# Minibinder variants against a bacterial four-helix bundle protein

A phenylalanine near the end of the target's last helix presents its ring to the binder, with a tyrosine and another phenylalanine on the preceding turns. The target is a bacterial four-helix bundle protein, and beside this aromatic strip lies a charged patch of arginines and a glutamate. The binder is a 93-residue helical minibinder that meets the site mainly through its second and third helices. All structures and binding effects here are computed, and none is an experimental measurement.

Target sequence: MSDIAIKFHKGLTQKKWAEFSLYEQLGNIGSEVGRALKWKGKDKKIFESAVLRALELFDLTMEDSRWLGRLREIGRAREVFLDAISEKREYQGSLEGLEKYFYQFAVFAQRQHCV

Starting binder sequence: GMKELFESYKSFMREQAEALMEATEDPEERIVIKKDVDNMLDIAEDYLNKGNYPVMLMAMQILLSVMKEIFEESGLYENAGKLEEMKKIVDSN

This is the structural model for those sequences.
Amino acid sequence: MSDIAIKFHKGLTQKKWAEFSLYEQLGNIGSEVGRALKWKGKDKKIFESAVLRALELFDLTMEDSRWLGRLREIGRAREVFLDAISEKREYQGSLEGLEKYFYQFAVFAQRQHCV
Amino acid sequence: GMKELFESYKSFMREQAEALMEATEDPEERIVIKKDVDNMLDIAEDYLNKGNYPVMLMAMQILLSVMKEIFEESGLYENAGKLEEMKKIVDSN
């Protein structure tokens, strides 16, 4: 029913996004998070684009009803991202934590869940 | 506090990892399970020690969610239920 306007990923629809597994969705988010980390403090336009694209994908993932039981986990990852890119940064090491989140989930799930 | 939460979580997760290993016939797979769980617990503990509680909690949630799914796929629904109960506790923090 929801036909949410997708602004930062041309050609992407919520229907196409729903065809991805959670693993694939998190991988796409991690790619944009990685771009934001790479360009933070180096190119403001690229950094801000990566942030907006990451947040859009977070929103799409959190609206996917298959993940209702994991919304607190995914929402916490989004909160950690927002803290890590903010100028006020309340916690040290949050970007490293995010990289471990995306990587460790993929590794552990691949060995136990997808085998 | 957060240290008490983590120590309770760690003890619980090690108990669940042993249950998963007991359900696993391949000895090499048992070793991988133990190593992966211990590694994830070490990561969460590192962030506890750094005072980065959001990342600590995020790591704790990852392991809970993955193990719950593994137990469900293995037909071990009692263990999956226990993981869901612990997940609610962690989620509330």

## The start of binder helix 3 and its surroundings

The first variant changes binder Pro54 to Lys, and computed binding goes down. Pro54 sits at the beginning of helix 3, where its ring rests against target Tyr91. With lysine there, the binder has no reliable predicted placement, so its new contacts cannot be read. A compact, nonpolar proline may suit both the helix start and the neighbouring aromatic ring better than a flexible, charged chain does.

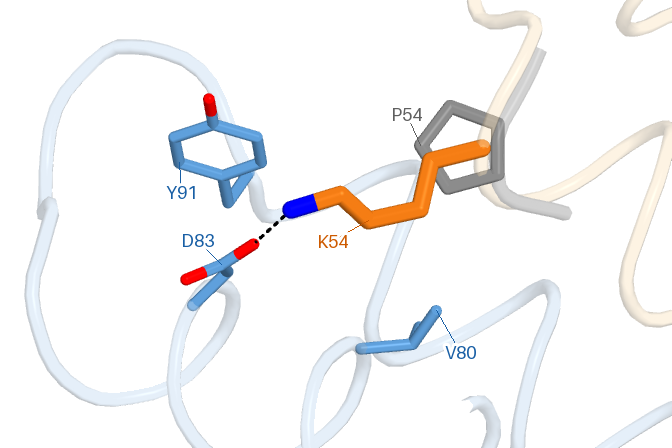
Binder Pro54 to Lys, with the old side chain in gray, the new one in orange, and target Val80, Asp83 and Tyr91 in blue. These views use one predicted model apiece and draw its polar contacts as dashes; the text goes by what most predictions agree on, which may be fewer bonds.

Pairing Tyr47 to Ala with Pro54 to Lys is predicted to weaken binding relative to the starting design. Binder Tyr47, on helix 2, lies against target Gly97 and hydrogen-bonds to its backbone. Glycine leaves room on a helix surface for a large ring, and alanine has neither the reach nor the hydroxyl to replace tyrosine. The modelled complex is again uncertain, and since Lys54 is unfavorable alone, the cost of Ala47 is unknown.

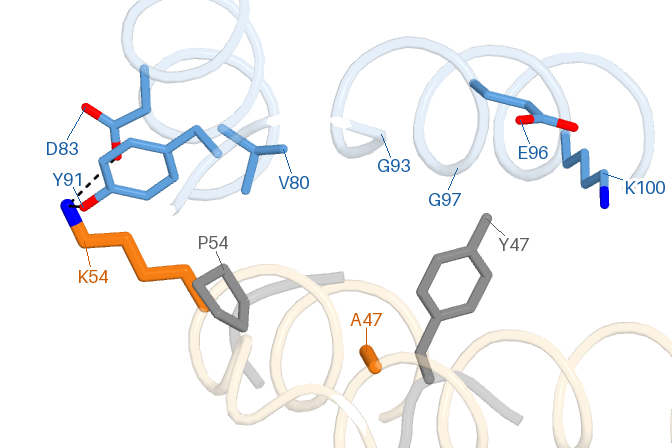
Binder Pro54 to Lys and Tyr47 to Ala, with target residues including Tyr91, Gly93, Gly97 and Lys100.

A variant combining Tyr47 to Lys and Gln61 to Leu is inferior to the start by the score. Binder Gln61, in helix 3, initially touches target Glu73 and Arg76 and forms a hydrogen bond with the arginine. A leucine side chain cannot make that bond, while Lys47 removes the ring that covers target Gly97. Either loss could matter, but no dependable structure emerges and the two mutations are not separated.

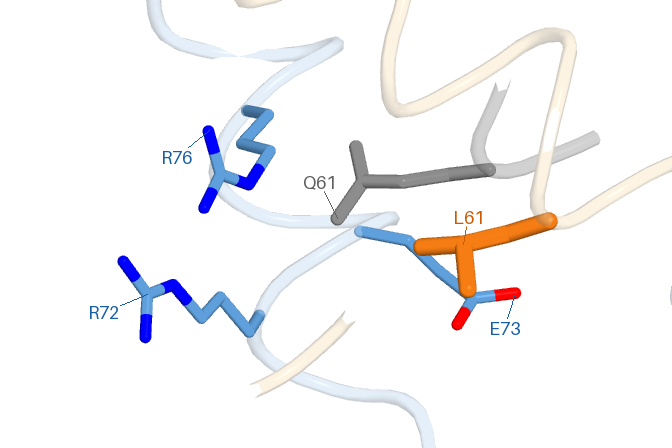
Binder Gln61 to Leu beside target Arg72, Glu73 and Arg76.

For Val55 to Lys, the predicted effect is negative. Binder Val55 sits early in helix 3 against target Ser94 and Gly97, small residues that let the chains approach closely. The variant's position on the target is unresolved, but a long, charged side chain plausibly fits poorly in so close a junction. The starting sequence remains the best design so far.

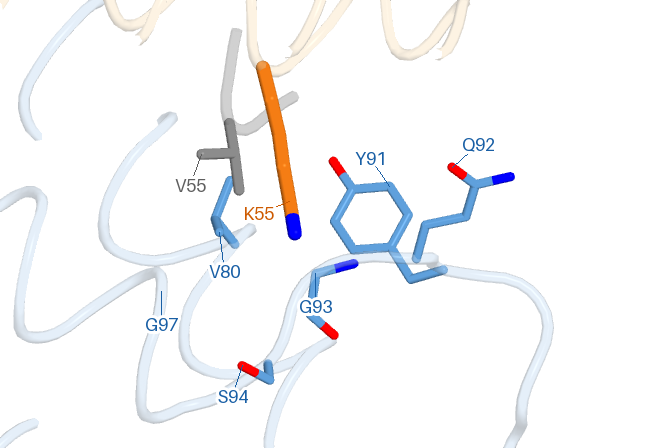
Binder Val55 to Lys, with target residues including Val80, Tyr91, Ser94 and Gly97.

## Along the target's aromatic strip

Two mutations in binder helix 2, Ile33 to Asn and Asp36 to Val, are together predicted to strengthen binding greatly. Asp36 forms a salt bridge with target Arg111, but it also holds a charged side chain against target Phe108. Val36 gives up the salt bridge and nestles among target Gln104, Val107 and Phe108. Binder position 33 stays marginal: isoleucine grazes target Gln112, and asparagine grazes Phe108 and Arg111.

The binder also shifts on the target. Its Glu29 reaches target Arg111, its Asn39 hydrogen-bonds to target Gln104, and its Val55 meets target Tyr91, while the hydrogen bonds from binder Tyr47 and Asn52 are lost. A likely reading is that valine suits this nonpolar surface better than a carboxylate that must shed water, although the pair does not isolate either mutation. Both are carried forward.

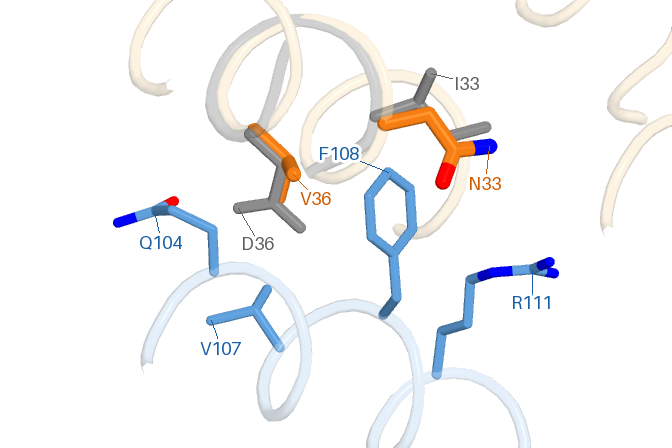
Binder Asp36 to Val and Ile33 to Asn, with the old binder laid onto the new pose, near target Gln104, Val107, Phe108 and Arg111.

On this new background, Val37 to Ala sends computed binding sharply down. Binder Val37, in helix 2, only brushes target Phe108, and alanine makes no lasting contact with the target. Elsewhere, binder Ser65 loses a hydrogen bond to target Arg70 and binder Val55 gains contact with target Val80. These modest changes do not explain so large a drop. Valine may help support the binder's own helix packing.

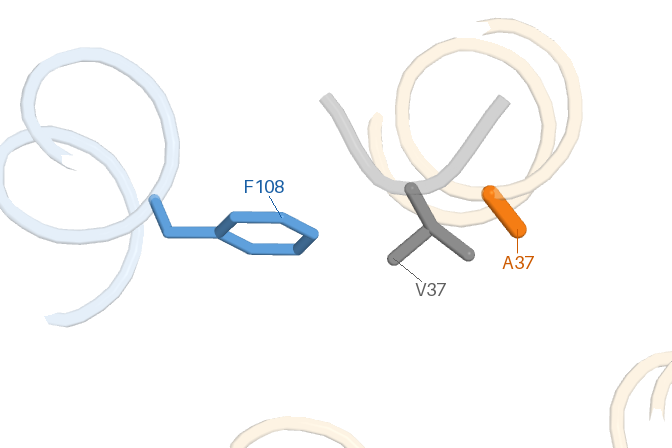
Binder Val37 to Ala next to target Phe108.

Changing Gln61 to Phe together with Val66 to Glu is predicted to be severely damaging. In the best design so far, binder Gln61 leans on target Glu73, and binder Val66, further along helix 3, occupies a hydrophobic pocket formed by target Leu22, Tyr23, Phe105 and Phe108. The variant yields no trustworthy arrangement of the two chains. Burying a carboxylate in that pocket should be costly, but the bulky ring at position 61 may contribute as well.

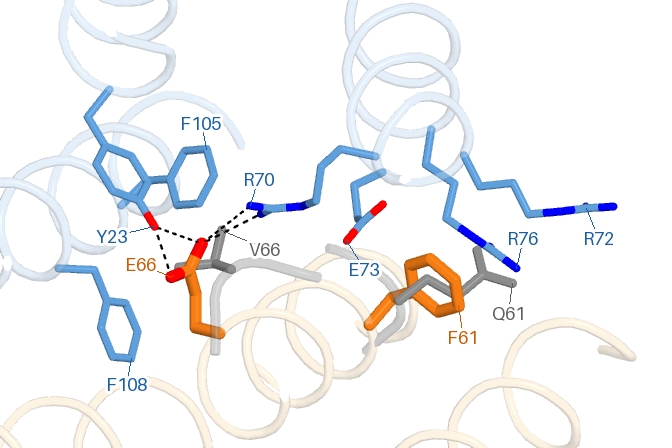
Binder Val66 to Glu and Gln61 to Phe, with target residues including Tyr23, Glu73, Phe105 and Phe108.

With Ile62 to Leu, computed binding goes up by a wide margin. Binder Ile62, in the middle of helix 3, contacts target Glu73, Tyr101 and Phe105, where the aromatic strip meets the charged patch. Leucine keeps Glu73 and Tyr101 but drops Phe105, and binder Asn52 regains its hydrogen bond to the backbone of target Gln92.

The contacts alone do not account for the size of the gain. Leucine branches one carbon further from the backbone and favors helices more than isoleucine does, so it may settle here with less strain. Leu62 joins Asn33 and Val36 in the best design so far.

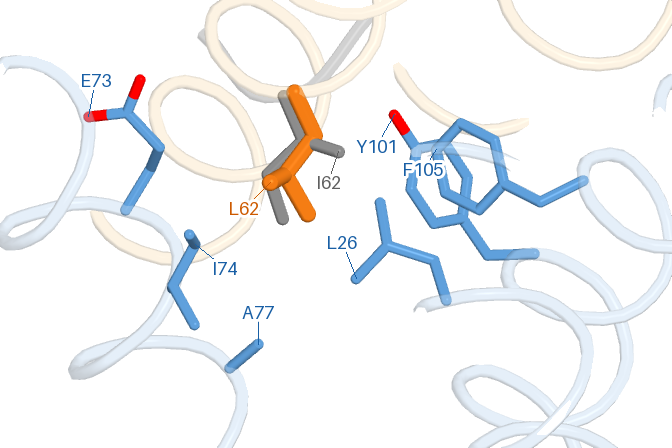
Binder Ile62 to Leu among target Leu26, Glu73, Ile74, Ala77, Tyr101 and Phe105.

## The charged rim

Shortening Glu84 to Asp in binder helix 4 has a negative predicted effect. Glu84 forms a salt bridge with target Arg70, a loop residue, whereas Asp84 has no consistent partner on the target. The charge is the same, so the missing methylene probably leaves the carboxylate out of reach. Binder Asn52 also loses its bond to target Gln92, while binder Ile70 picks up target Arg111. Glu84 stays.

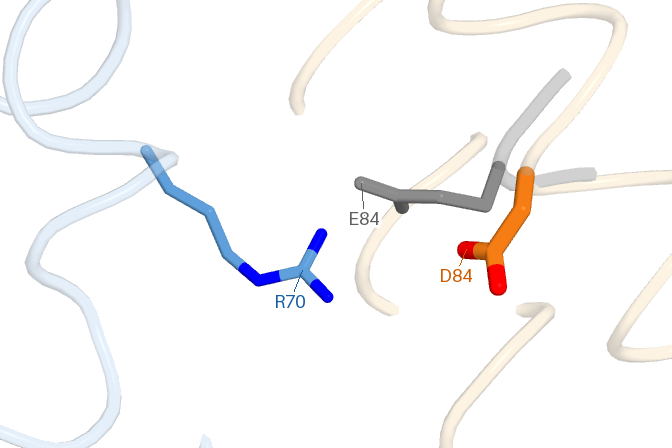
Binder Glu84 to Asp with target Arg70.

The next variant returns Asn33 to Ile and changes Asp91 to Ser, leaving computed binding about level. In the best design so far, binder Asn33 hydrogen-bonds to target Arg111, and isoleucine replaces that bond with simple packing. In helix 4, Ser91 keeps the binder's backbone hydrogen bond to target Arg72 and removes a negative charge close to target Glu73.

Either both mutations matter little or their effects cancel. The first reading would point to Val36 as the main source of the earlier helix 2 gain, without proving it. Neither mutation is kept.

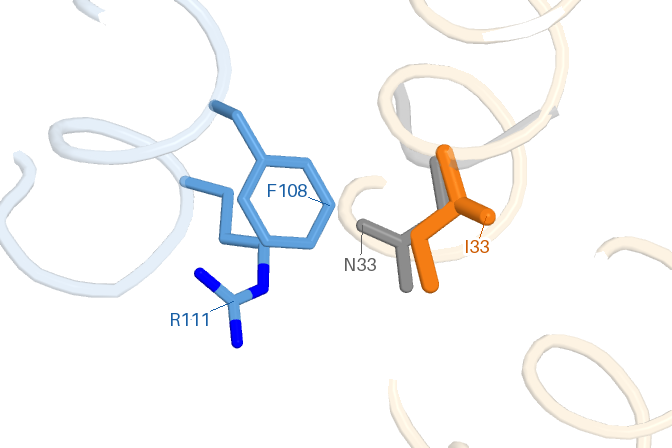
Binder Asn33 to Ile near target Phe108 and Arg111.

Lys68 to Ile, late in binder helix 3, is predicted to be tolerated, with no clear gain. Lys68 places a positive charge near target Arg70, and isoleucine removes it while making only glancing contact. Any relief may be offset elsewhere, since binder Ser65 loses its hydrogen bond to that arginine, and binder Asn52 and Met58 lose contacts with target Gln92 and Glu73, respectively. The best design so far is unchanged.

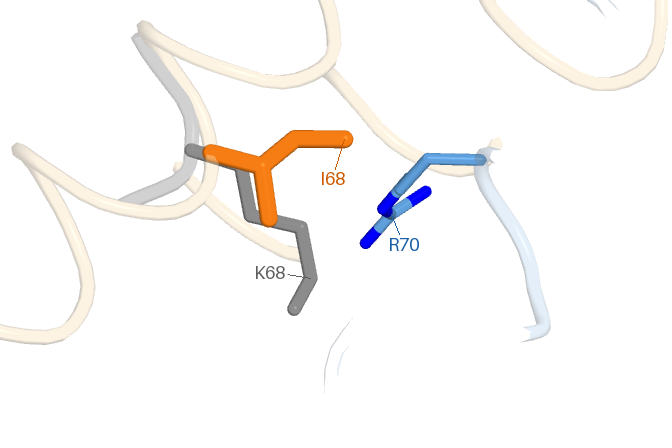
Binder Lys68 to Ile beside target Arg70.

Gln61 to Asn makes essentially no difference by the score. Both binder amides rest against target Glu73, so a shorter polar side chain seems adequate here. Binder Leu62 gains contact with target Phe105 and binder Ile70 with target Arg111, but these additions bring no predicted advantage, and Gln61 is retained.

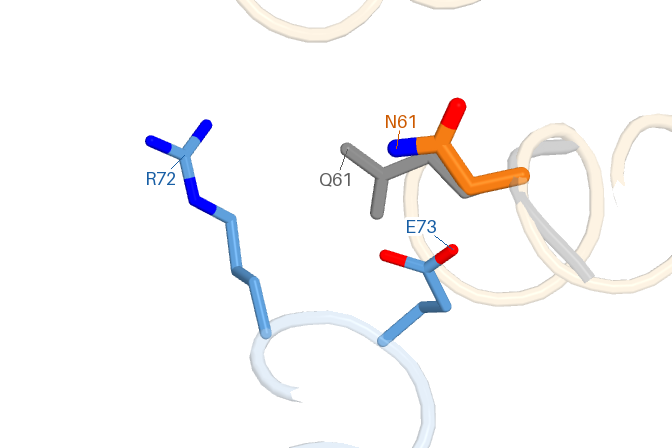
Binder Gln61 to Asn with target Arg72 and Glu73.

At the same position, Gln61 to Tyr is predicted to weaken binding greatly. Tyrosine still touches target Glu73, but its binder neighbours Met58 and Leu62 both lose contact with that residue. Met58 now meets target Val80 and Leu98, and Leu62 meets target Phe105. The ring may crowd the charged patch and alter how helix 3 sits. A preference for modest, polar side chains would fit the tolerated asparagine and also the unfavorable pairs containing leucine or phenylalanine here.

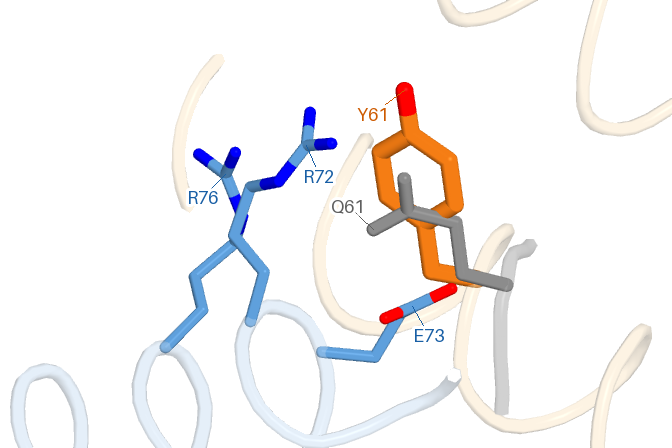
Binder Gln61 to Tyr with target Arg72, Glu73 and Arg76.

## The later turns of binder helix 3

Enlarging Val66 to Leu gives a variant that is far inferior by the score. Binder Leu66 still contacts target Tyr23, Phe105 and Phe108 but no longer reaches Leu22. Nearby, binder Glu69 loses its contact with target Ser21 and its hydrogen bond to the backbone of Leu22. When a larger side chain touches less of a pocket, it may be holding the surfaces apart. Together with the glutamate variant, this suggests that the pocket selects for small size as well as nonpolar character.

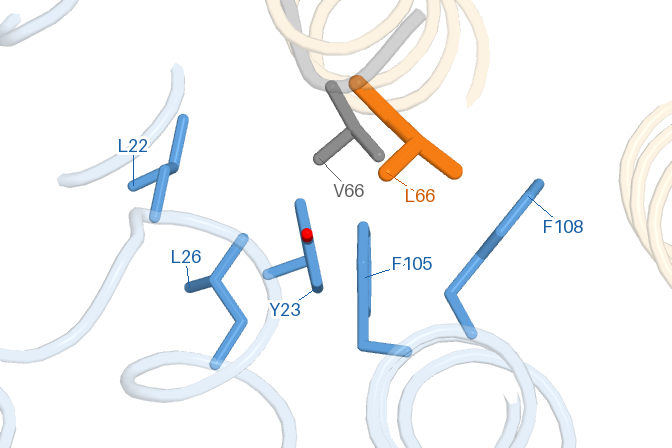
Binder Val66 to Leu among target Leu22, Tyr23, Leu26, Phe105 and Phe108.

Combining Leu63 to Tyr with Lys68 to Ile is predicted to be advantageous. Binder Leu63 scarcely reaches target Tyr101, whereas Tyr63 hydrogen-bonds to it through the binder backbone, and binder Ile68 now lies against target Arg70. Binder Val32 gains contact with target Val107 and Arg111, and binder Met58 trades target Glu73 for Val80. Binder Val36 loses target Gln104, and binder Ser65 loses its bond to target Arg70.

Ile68 alone is neutral on this same background, so the gain appears to need Tyr63, by itself or in concert with Ile68. Because the new hydrogen bond uses the backbone of Tyr63, its ring may act indirectly by adjusting how the binder helices sit. Both mutations are carried forward.

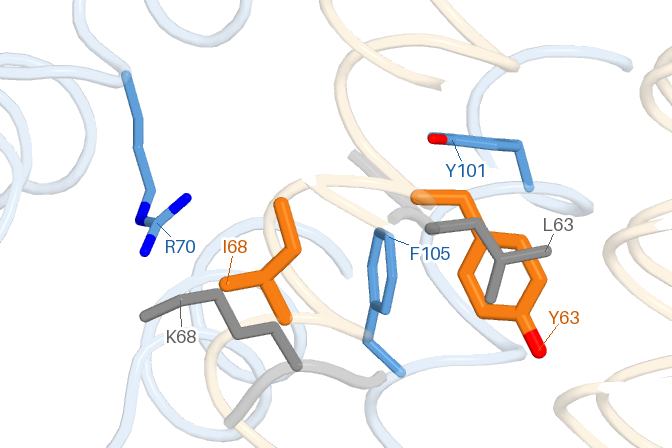
Binder Leu63 to Tyr and Lys68 to Ile with target Arg70, Tyr101 and Phe105.

Computed binding holds steady when Ile70 is changed to Met. Binder Ile70 spans target Tyr23 and Phe108, while methionine keeps only Phe108. This position seems less demanding about shape than binder position 66, perhaps because either nonpolar chain can cover the phenylalanine. Ile70 remains.

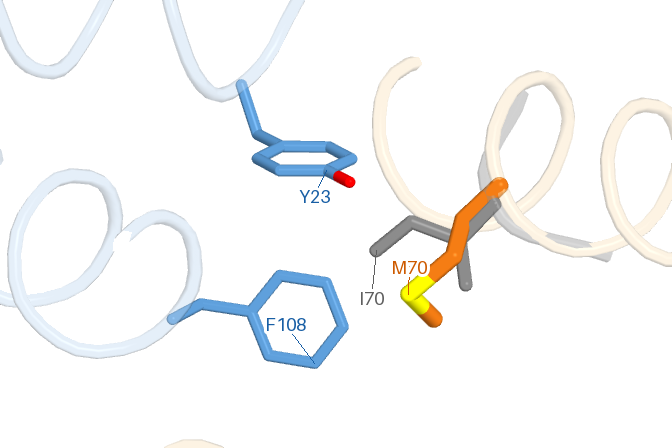
Binder Ile70 to Met near target Tyr23 and Phe108.

## The two ends of the interface

Tyr47 to Phe, in binder helix 2, has a neutral predicted effect. In the best design so far, Tyr47 only skims target Gly97 and Leu98, and phenylalanine settles against Gly97. The tyrosine's original hydrogen bond disappears with the earlier shift of the binder, which probably explains why its hydroxyl is dispensable. The mutation is not adopted.

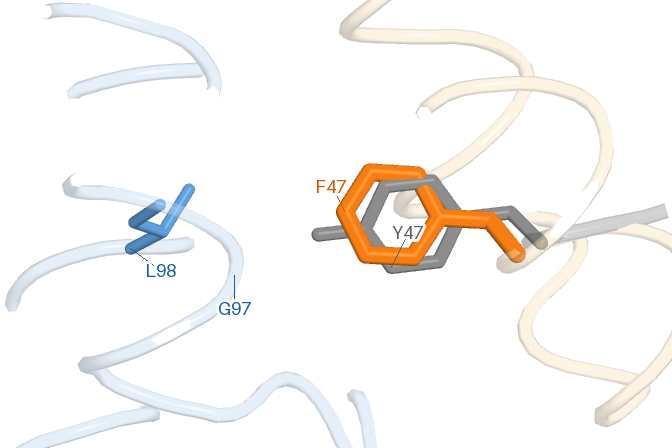
Binder Tyr47 to Phe beside target Gly97 and Leu98.

Reversing a charge in binder helix 3, Glu69 to Lys, is predicted to be tolerated without benefit. Both side chains lie against target Trp67, in a loop, although lysine brings its positive charge near target Arg70. Around target Glu73, binder Lys87 gains a contact, binder Gln61 loses one, and binder Asp91 no longer presents a nearby like charge. These changes may balance, or the hydrocarbon stem common to both residues may be what counts. Glu69 stays.

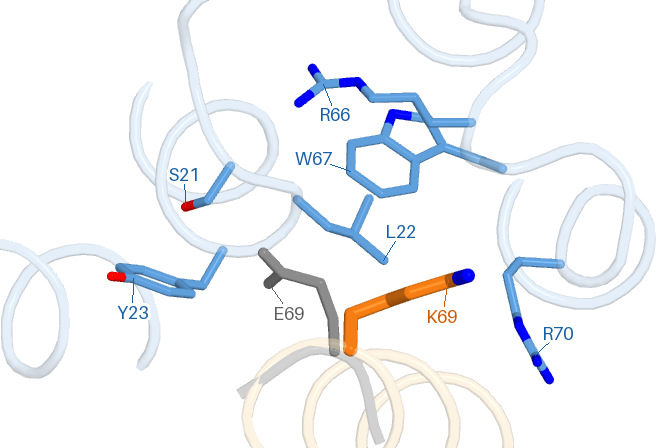
Binder Glu69 to Lys, with target residues including Ser21, Leu22, Trp67 and Arg70.

## The whole interface

The best design overall carries Ile33 to Asn, Asp36 to Val, Ile62 to Leu, Leu63 to Tyr and Lys68 to Ile. It is far superior to the start by the score, and its interface is predicted with confidence.

Final binder sequence: GMKELFESYKSFMREQAEALMEATEDPEERIVNKKVVDNMLDIAEDYLNKGNYPVMLMAMQLYLSVMIEIFEESGLYENAGKLEEMKKIVDSN

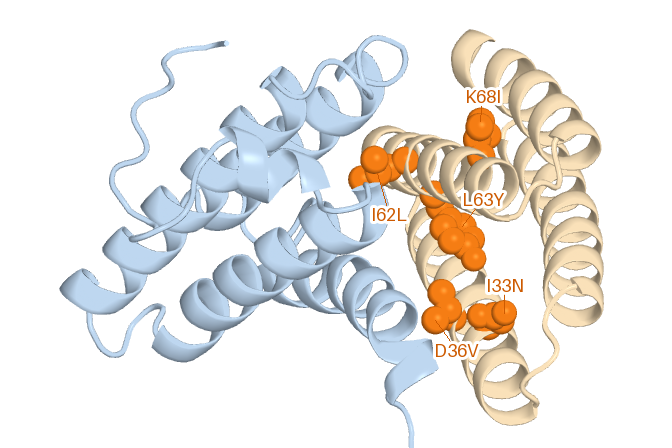
The final complex, with the target in pale blue, the binder in pale orange, and side chains that differ from the start as orange spheres.

The predictions favor a closely fitted nonpolar face over target Tyr101, Phe105 and Phe108. Binder helix 2 contributes Val32, Val36, Met40 and Ile43 along that target helix, with Asn39 hydrogen-bonding to target Gln104. On binder helix 3, Val55 and Met58 cover target Val80, and Leu62, Val66 and Ile70 follow the aromatic strip. Shape appears decisive: leucine is favored over isoleucine at binder position 62, yet valine over leucine at 66. Valine is also favored at 37 despite its slight contact, and tyrosine at 63 in the company of Ile68.

At the rim, the predictions favor a modest amide at binder position 61 and an acid at 84 long enough to reach target Arg70. Binder positions 47, 68, 69 and 70 allow some variation. The changes to avoid, as modelled, are lysine at 54 or 55, alanine at 37, an aromatic ring at 61, and a larger or, probably, charged side chain at 66.